# Shaping a minibinder against the Bacillales manganese transport regulator

The starting design is a 93-residue minibinder that rests its second and third helices, with their adjoining loops, against helices of the manganese transport regulator from Bacillales.

Target sequence: MPTPSMEDYLEKIYLSIQQKGYARSVDIASSLNVLPSSVTKMMQKLDEEGFGIYEKYRGFVLTDKGTAIAKKLVEKHEMLEDFLKMIGVQDKNIYEEVEKLEHYISKETSLCLSTLIDFFEENPSVRKQYLQFRNKKM

Starting binder sequence: SLPTLQDILRQFKAVAKGESVYRLGRDARQTINEVLERLPPEGQKELKEAGSALSSAVVRALANDDQPGAAERHKADMQKVIRQLEEVIRKFD

Co-folded model of the target and the binder:
Amino acid sequence: MPTPSMEDYLEKIYLSIQQKGYARSVDIASSLNVLPSSVTKMMQKLDEEGFGIYEKYRGFVLTDKGTAIAKKLVEKHEMLEDFLKMIGVQDKNIYEEVEKLEHYISKETSLCLSTLIDFFEENPSVRKQYLQFRNKKM
Amino acid sequence: SLPTLQDILRQFKAVAKGESVYRLGRDARQTINEVLERLPPEGQKELKEAGSALSSAVVRALANDDQPGAAERHKADMQKVIRQLEEVIRKFD
Repeated sequence: MPTPSMEDYLEKIYLSIQQKGYARSVDIASSLNVLPSSVTKMMQKLDEEGFGIYEKYRGFVLTDKGTAIAKKLVEKHEMLEDFLKMIGVQDKNIYEEVEKLEHYISKETSLCLSTLIDFFEENPSVRKQYLQFRNKKM
Repeated sequence: SLPTLQDILRQFKAVAKGESVYRLGRDARQTINEVLERLPPEGQKELKEAGSALSSAVVRALANDDQPGAAERHKADMQKVIRQLEEVIRKFD
């Protein structure tokens, strides 16, 4: 299994390829707030672990194994953002909190949260009641 | 412009492809919510049922993504869900 640090890289690399068609070390470094040399070193490690391959003209691309892991991480990230928004966490805090949590939330917990999100969407009056309840306690 | 039942059908078909199923499923359900109020009560009920069926198919896809045959089962699940939506379209579009 990749480490939390490796997961951050896999997620950012995947998103860059989805958005731009490539993953350049400078772009990944900017998104992770690290040096480009750190990105290059991690990309070598991801290659060694079978998650990616560095191609001269396309840059770093993910193997099927790396892509499968990255897709699950992106989906978990998106679900956690939706969950925090649903329960009333302020938008400005959501991204950073999800970045801290996503590596440690299990598949089981993610599925439970996903179905809770669906429940509130199917029952908007219940969500409204919850938010009113929370606001009164705070 | 306002979203339509045909937009929802395109979204269901995109979910059936098996990529980004969580995000695409959430987008489709949001589009359903935007269309609901423009349907008569029977149409609202049937469209809500199709949305709930989509949610179940997405949850099953996410829960079973590591199992053999997962892609085929997801595709089969979504074929049923798409047929359900197509019936809503036939009746109310």

On binder helix 2, Y22 lies against target E75, E78, M79 and D82, while R23, R26 and R29 form salt bridges across an acidic patch comprising target D82, D118, E121 and E122. On helix 3, binder V59 and A63 meet target T115 and L111, respectively. In the loops, binder E19 pairs with target K71, and binder D65 with target K72 and K107.

All structures and binding effects here are computed, so experiments might find otherwise. Each candidate makes one substitution in the incumbent, the best binder so far.

## 1. V59->L

What does a longer hydrophobic side chain on helix 3, V59->L, do?

Prediction: Modelled binding is essentially unchanged, and the incumbent stays. Valine rests against target T115, whereas leucine only grazes T115 and L111. Elsewhere, binder R23 loses its salt bridge to target D82.

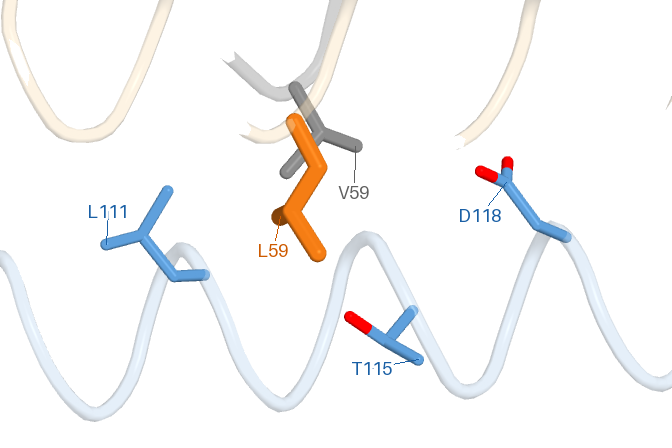
V59->L near target L111, T115 and D118, with the old side chain gray, the new one orange and target residues blue. Throughout, dashed lines are the polar contacts of just the one model drawn; a bond that most other predictions lack is treated as absent in the text.

## 2. E19->D

Does shortening an acidic loop residue, E19->D, matter?

Prediction: Expected affinity is about the same, so E19 remains. Aspartate gives up the packing against target K71 but keeps the salt bridge, suggesting that charge matters more here than length.

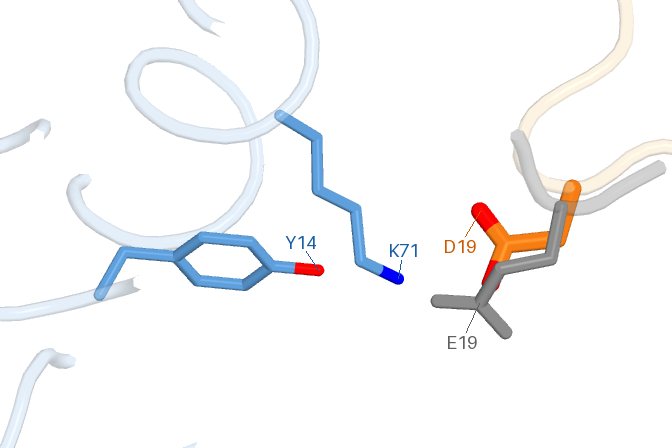
E19->D beside target Y14 and K71.

## 3. V21->H

How does V21->H, early in helix 2, fare?

Prediction: The modelled interaction gets weaker, and valine stays. Either residue hydrogen-bonds to target E75 through its backbone. The cost may lie elsewhere: although binder S20 gains a hydrogen bond to target E78, binder R26 loses hold of target E121, and binder R29 stops packing against target E122.

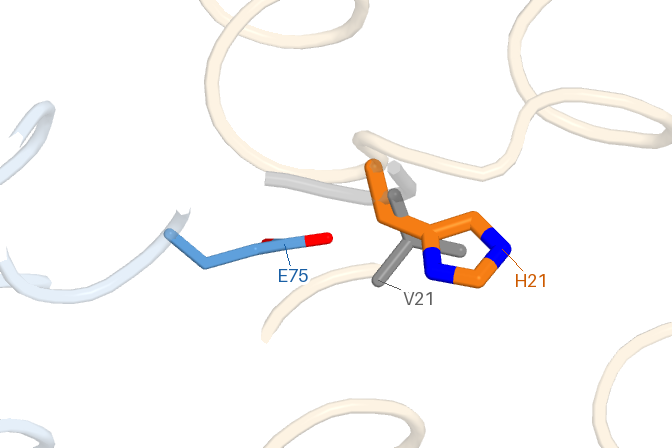
V21->H next to target E75.

## 4. S20->L

What happens when S20->L puts a hydrophobic residue in the loop before helix 2?

Prediction: Predicted binding is improved, and this candidate becomes the incumbent. Serine hardly reaches target E75, but leucine packs against it, probably using the nonpolar stem of the glutamate. Binder R23 also gains a backbone hydrogen bond to E75, while losing its salt bridge to target D82.

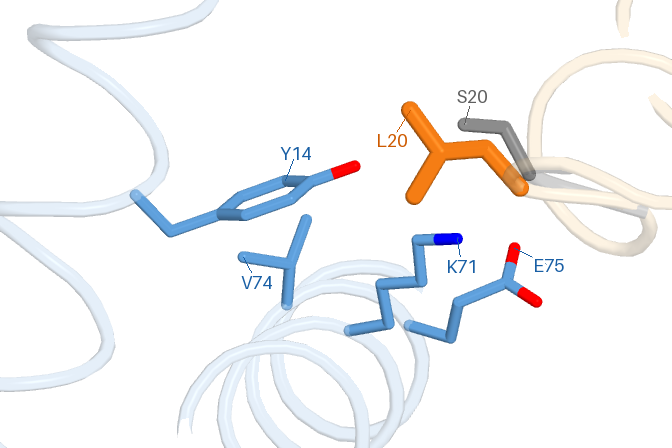
S20->L among target Y14, K71, V74 and E75.

## 5. R26->L

And what does leucine do within helix 2, as R26->L?

Prediction: This substitution is expected to reduce affinity sharply and is dropped. Arginine bridges target D82 and E121; with leucine, no reliable bound arrangement emerges. These carboxylates appear to need a positive partner.

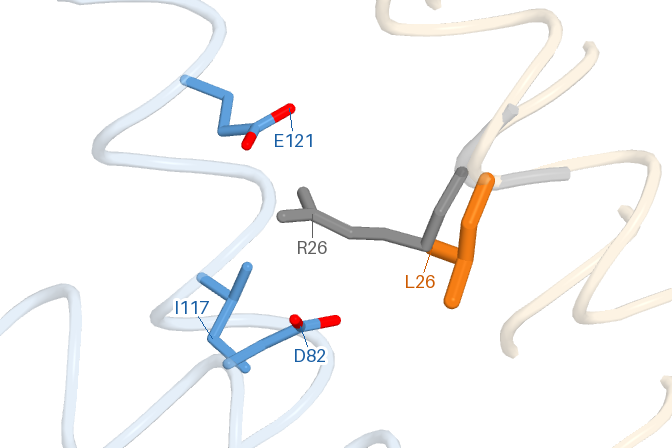
R26->L laid onto the earlier design's pose, with target D82, I117 and E121.

## 6. Y22->R

How does the acidic patch receive another positive charge, Y22->R?

Prediction: Predicted binding is reduced, so tyrosine is retained. Arginine keeps the backbone bond to target E75 and the packing against M79, and it forms a salt bridge with D82 and a hydrogen bond with S114. These apparently cannot replace the ring's broad contact with target E75, E78 and D82.

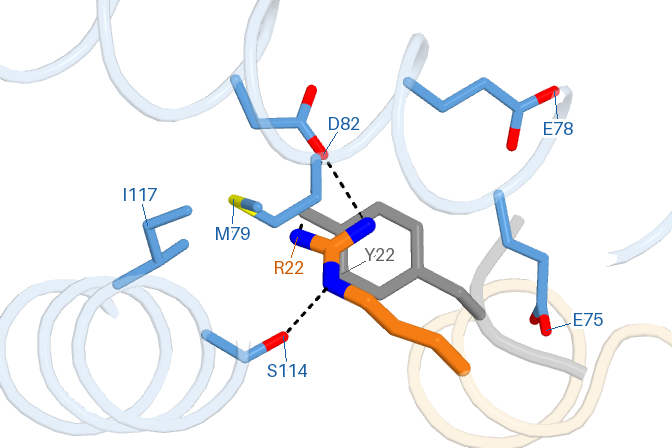
Y22->R among target E75, E78, M79, D82 and S114.

## 7. Y22->I

What about a branched aliphatic residue there, Y22->I?

Prediction: The modelled interaction gets far weaker, and Y22 stays. The candidate cannot be placed on the target with confidence. Tyrosine and arginine both reach target M79 while offering D82 a polar partner, a combination that the shorter, nonpolar isoleucine presumably cannot match.

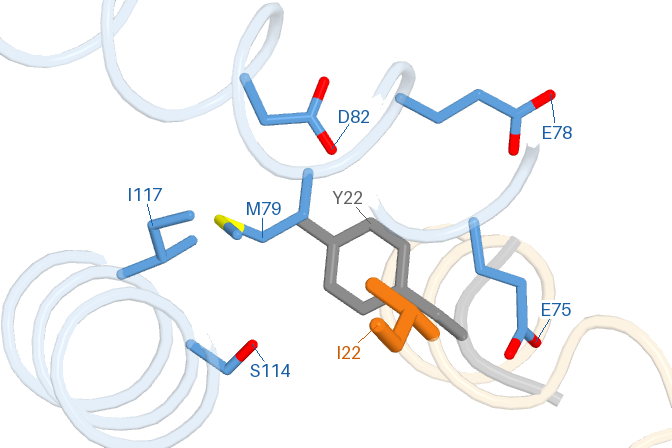
Y22->I with target E75, E78, M79 and D82.

## 8. G25->K

What follows when G25->K adds a side chain to helix 2?

Prediction: The modelled interaction gets stronger, and K25 joins L20 in the incumbent. Glycine has no lasting target contact, whereas lysine forms a salt bridge with target D118, a likely source of the gain. Meanwhile, binder R26 trades target E121 for E78.

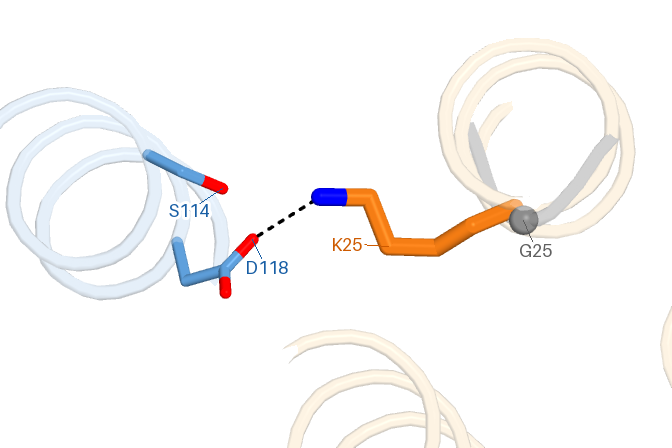
G25->K near target S114 and D118.

## 9. V59->L

With L20 and K25 in place, what does V59->L do?

Prediction: Expected affinity holds roughly level, and valine is kept. Packing moves from target T115 to L111, seemingly an even exchange.

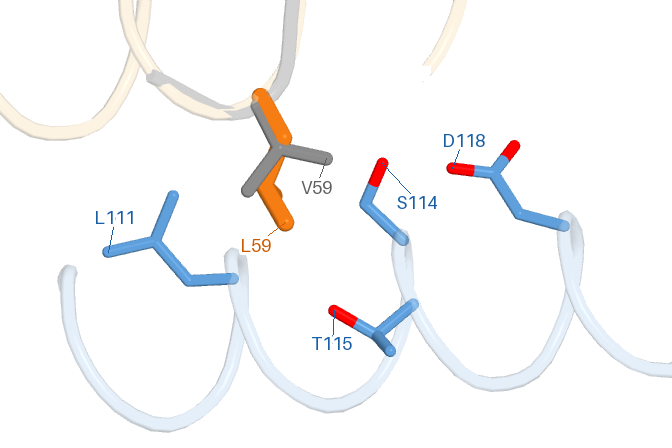
V59->L beside target L111, S114, T115 and D118.

## 10. R23->L

What comes of removing a positive charge from helix 2 through R23->L?

Prediction: The substitution is expected to enhance affinity and is carried forward. Leucine forfeits the salt bridge to target E78 but still packs there, keeps the backbone bond to target E75 and adds packing against it. Binder R26 now lies against target D82, while binder Y22 loses packing with E78 and D82. Covering E75 may be worth more than the lost charge pair.

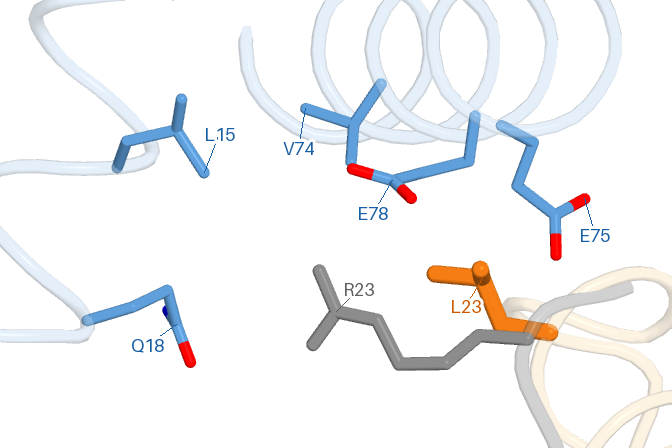
R23->L among target L15, Q18, V74, E75 and E78.

## 11. D66->Q

Does neutralizing a residue in the loop after helix 3, D66->Q, make a difference?

Prediction: Predicted binding is greatly reduced, leaving the incumbent in place. Aspartate pairs with target K107, and the glutamine candidate has no dependable placement. A neutral amide seems a poor replacement for that charge.

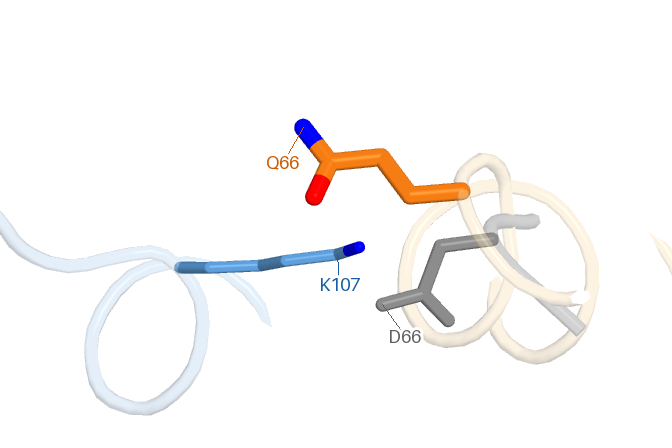
D66->Q next to target K107.

## 12. K25->N

How does a shorter polar side chain, K25->N, compare?

Prediction: Expected affinity falls steeply, so lysine stays. Asparagine cannot form the salt bridge to target D118, and the binder's position becomes uncertain. Glycine lacks that bridge too yet allows docking, so asparagine's own fit in the helix may contribute.

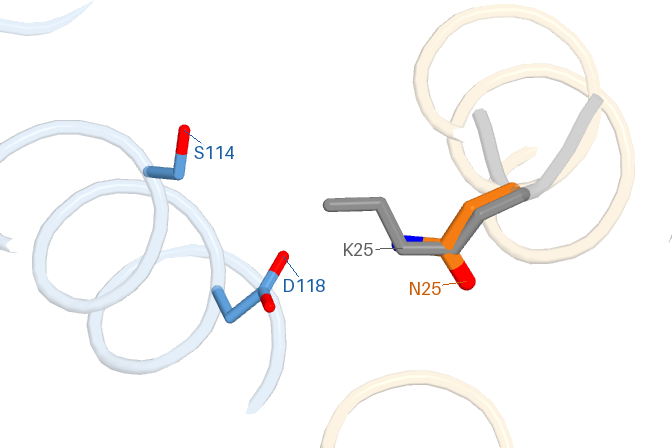
K25->N near target S114 and D118.

## 13. L20->E

What does an acidic residue do in the loop before helix 2, as L20->E?

Prediction: The modelled interaction gets much weaker, and the candidate is set aside. In the incumbent, leucine lies against target K71 and E75. Glutamate holds no steady contact, and the binder shifts, perhaps through repulsion from E75.

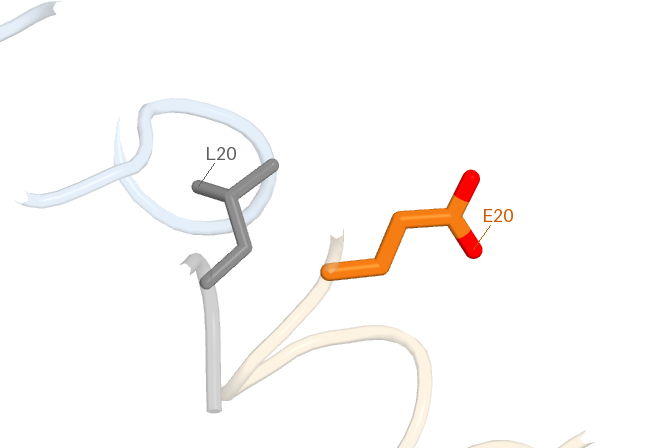
L20->E with the old binder laid onto the new pose and no target residue close enough to draw.

## 14. K25->Y

How does an aromatic side chain, K25->Y, suit helix 2?

Prediction: Predicted binding is strongly reduced, and K25 remains. Tyrosine packs against target D118 and hydrogen-bonds to it, but the salt bridge is gone. Despite gains elsewhere, binder R29 and S52 also lose their polar links to target E122. Merely touching D118 seems no substitute for complementing its charge.

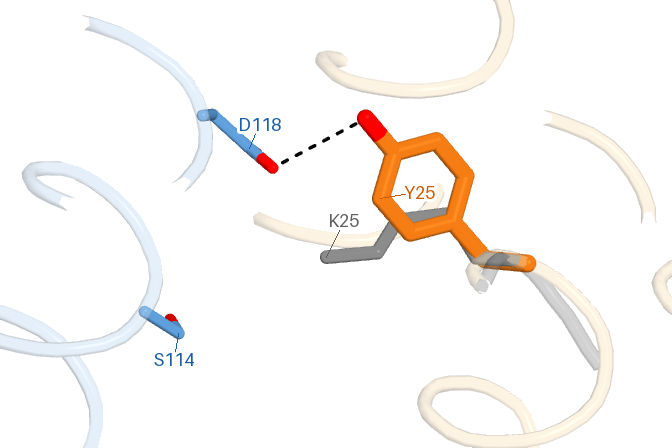
K25->Y beside target S114 and D118.

## 15. L23->F

What is the effect of a larger hydrophobic residue, L23->F?

Prediction: A large drop in affinity is expected, so leucine is kept. Leucine fits against target E75 and E78, whereas phenylalanine yields no convincing complex. The rigid ring may fit poorly where leucine or a flexible arginine can settle, though no contacts are available to confirm this.

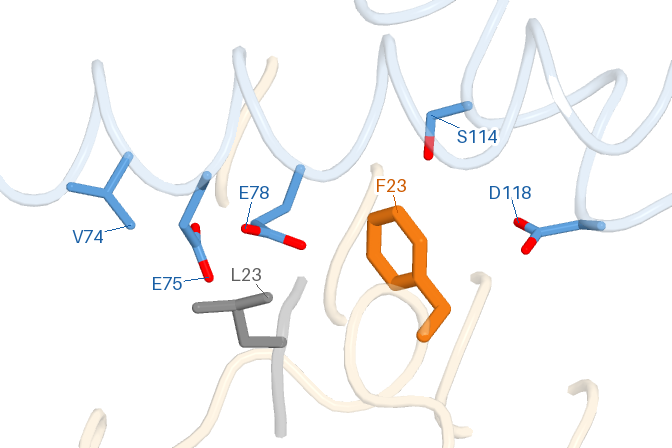
L23->F laid onto the earlier design's pose, with target V74, E75 and E78.

## 16. D65->S

What if D65->S replaces a loop carboxylate with a hydroxyl?

Prediction: The modelled interaction gets far weaker, and the incumbent stands. Aspartate bridges target K72 and K107; with serine, the docking is uncertain. That charge plausibly anchors the loop.

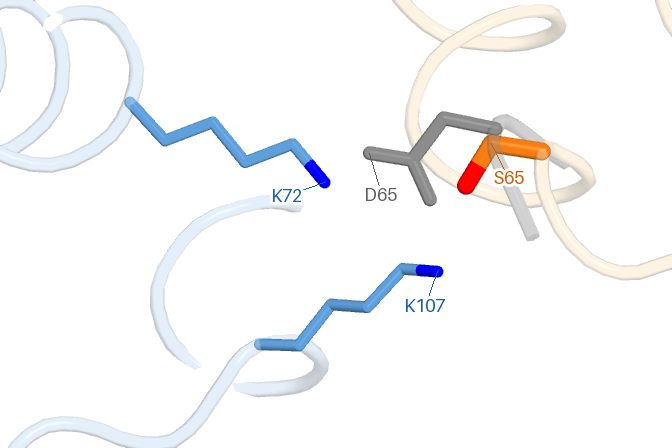
D65->S laid onto the earlier design's pose, with target K72 and K107.

## 17. L20->A

How does a small nonpolar residue, L20->A, fare?

Prediction: Predicted binding is much reduced, and L20 stays. Alanine only brushes target E75 and loses the packing against K71. As with serine, the side chain seems too short to cover this surface.

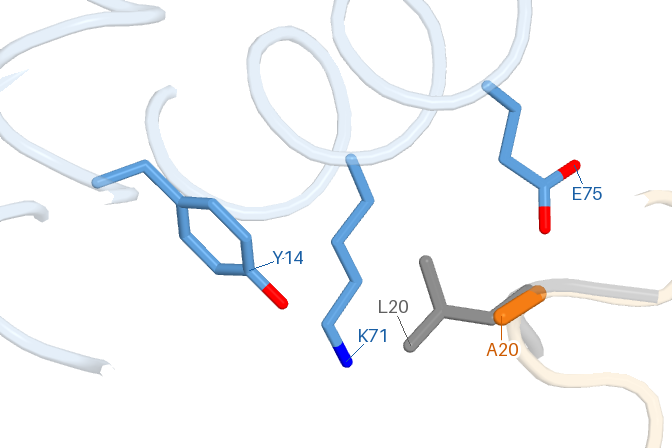
L20->A near target Y14, K71 and E75.

## 18. R29->D

What does reversing a charge on helix 2, R29->D, do?

Prediction: It is expected to reduce affinity greatly, so arginine remains. The salt bridge to target E122 disappears, and aspartate finds no lasting partner, probably because the surrounding target surface is also negative.

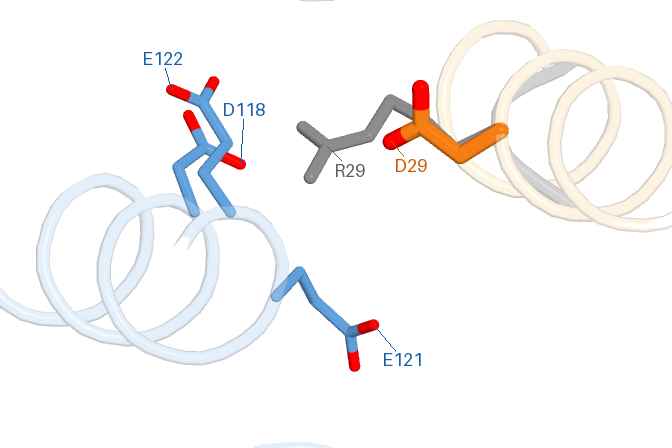
R29->D with target D118, E121 and E122.

## The resulting design

The best design is candidate 10, carrying S20->L, R23->L and G25->K. Its predicted binding is far better than that of the starting design, and its interface is modelled with confidence.

Final binder sequence: SLPTLQDILRQFKAVAKGELVYLLKRDARQTINEVLERLPPEGQKELKEAGSALSSAVVRALANDDQPGAAERHKADMQKVIRQLEEVIRKFD

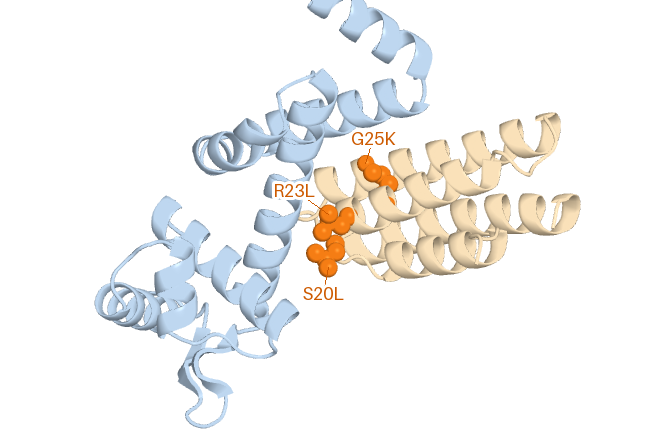
The whole final complex, with the target pale blue, the binder pale orange and side chains that differ from the start as orange spheres.

## What this target wants

The predictions favor matching charges on both kinds of target surface. Binder K25, R26 and R29 supply positive groups to target E78, D82, D118 and E122, while acidic binder residues 19, 65 and 66 meet target K71, K72 and K107.

Around target E75, they favor packing: leucines at binder positions 20 and 23, backbone hydrogen bonds from positions 21 to 23, and a tyrosine at 22 that also reaches target M79 and D82. Binder position 19 accepts either acid, and 59 accepts valine or leucine.

In the binder, the predictions argue against neutralizing positions 25, 26, 65 or 66, placing an acid at 20 or 29, shrinking 20, introducing histidine at 21 or phenylalanine at 23, and exchanging Y22 for arginine or isoleucine.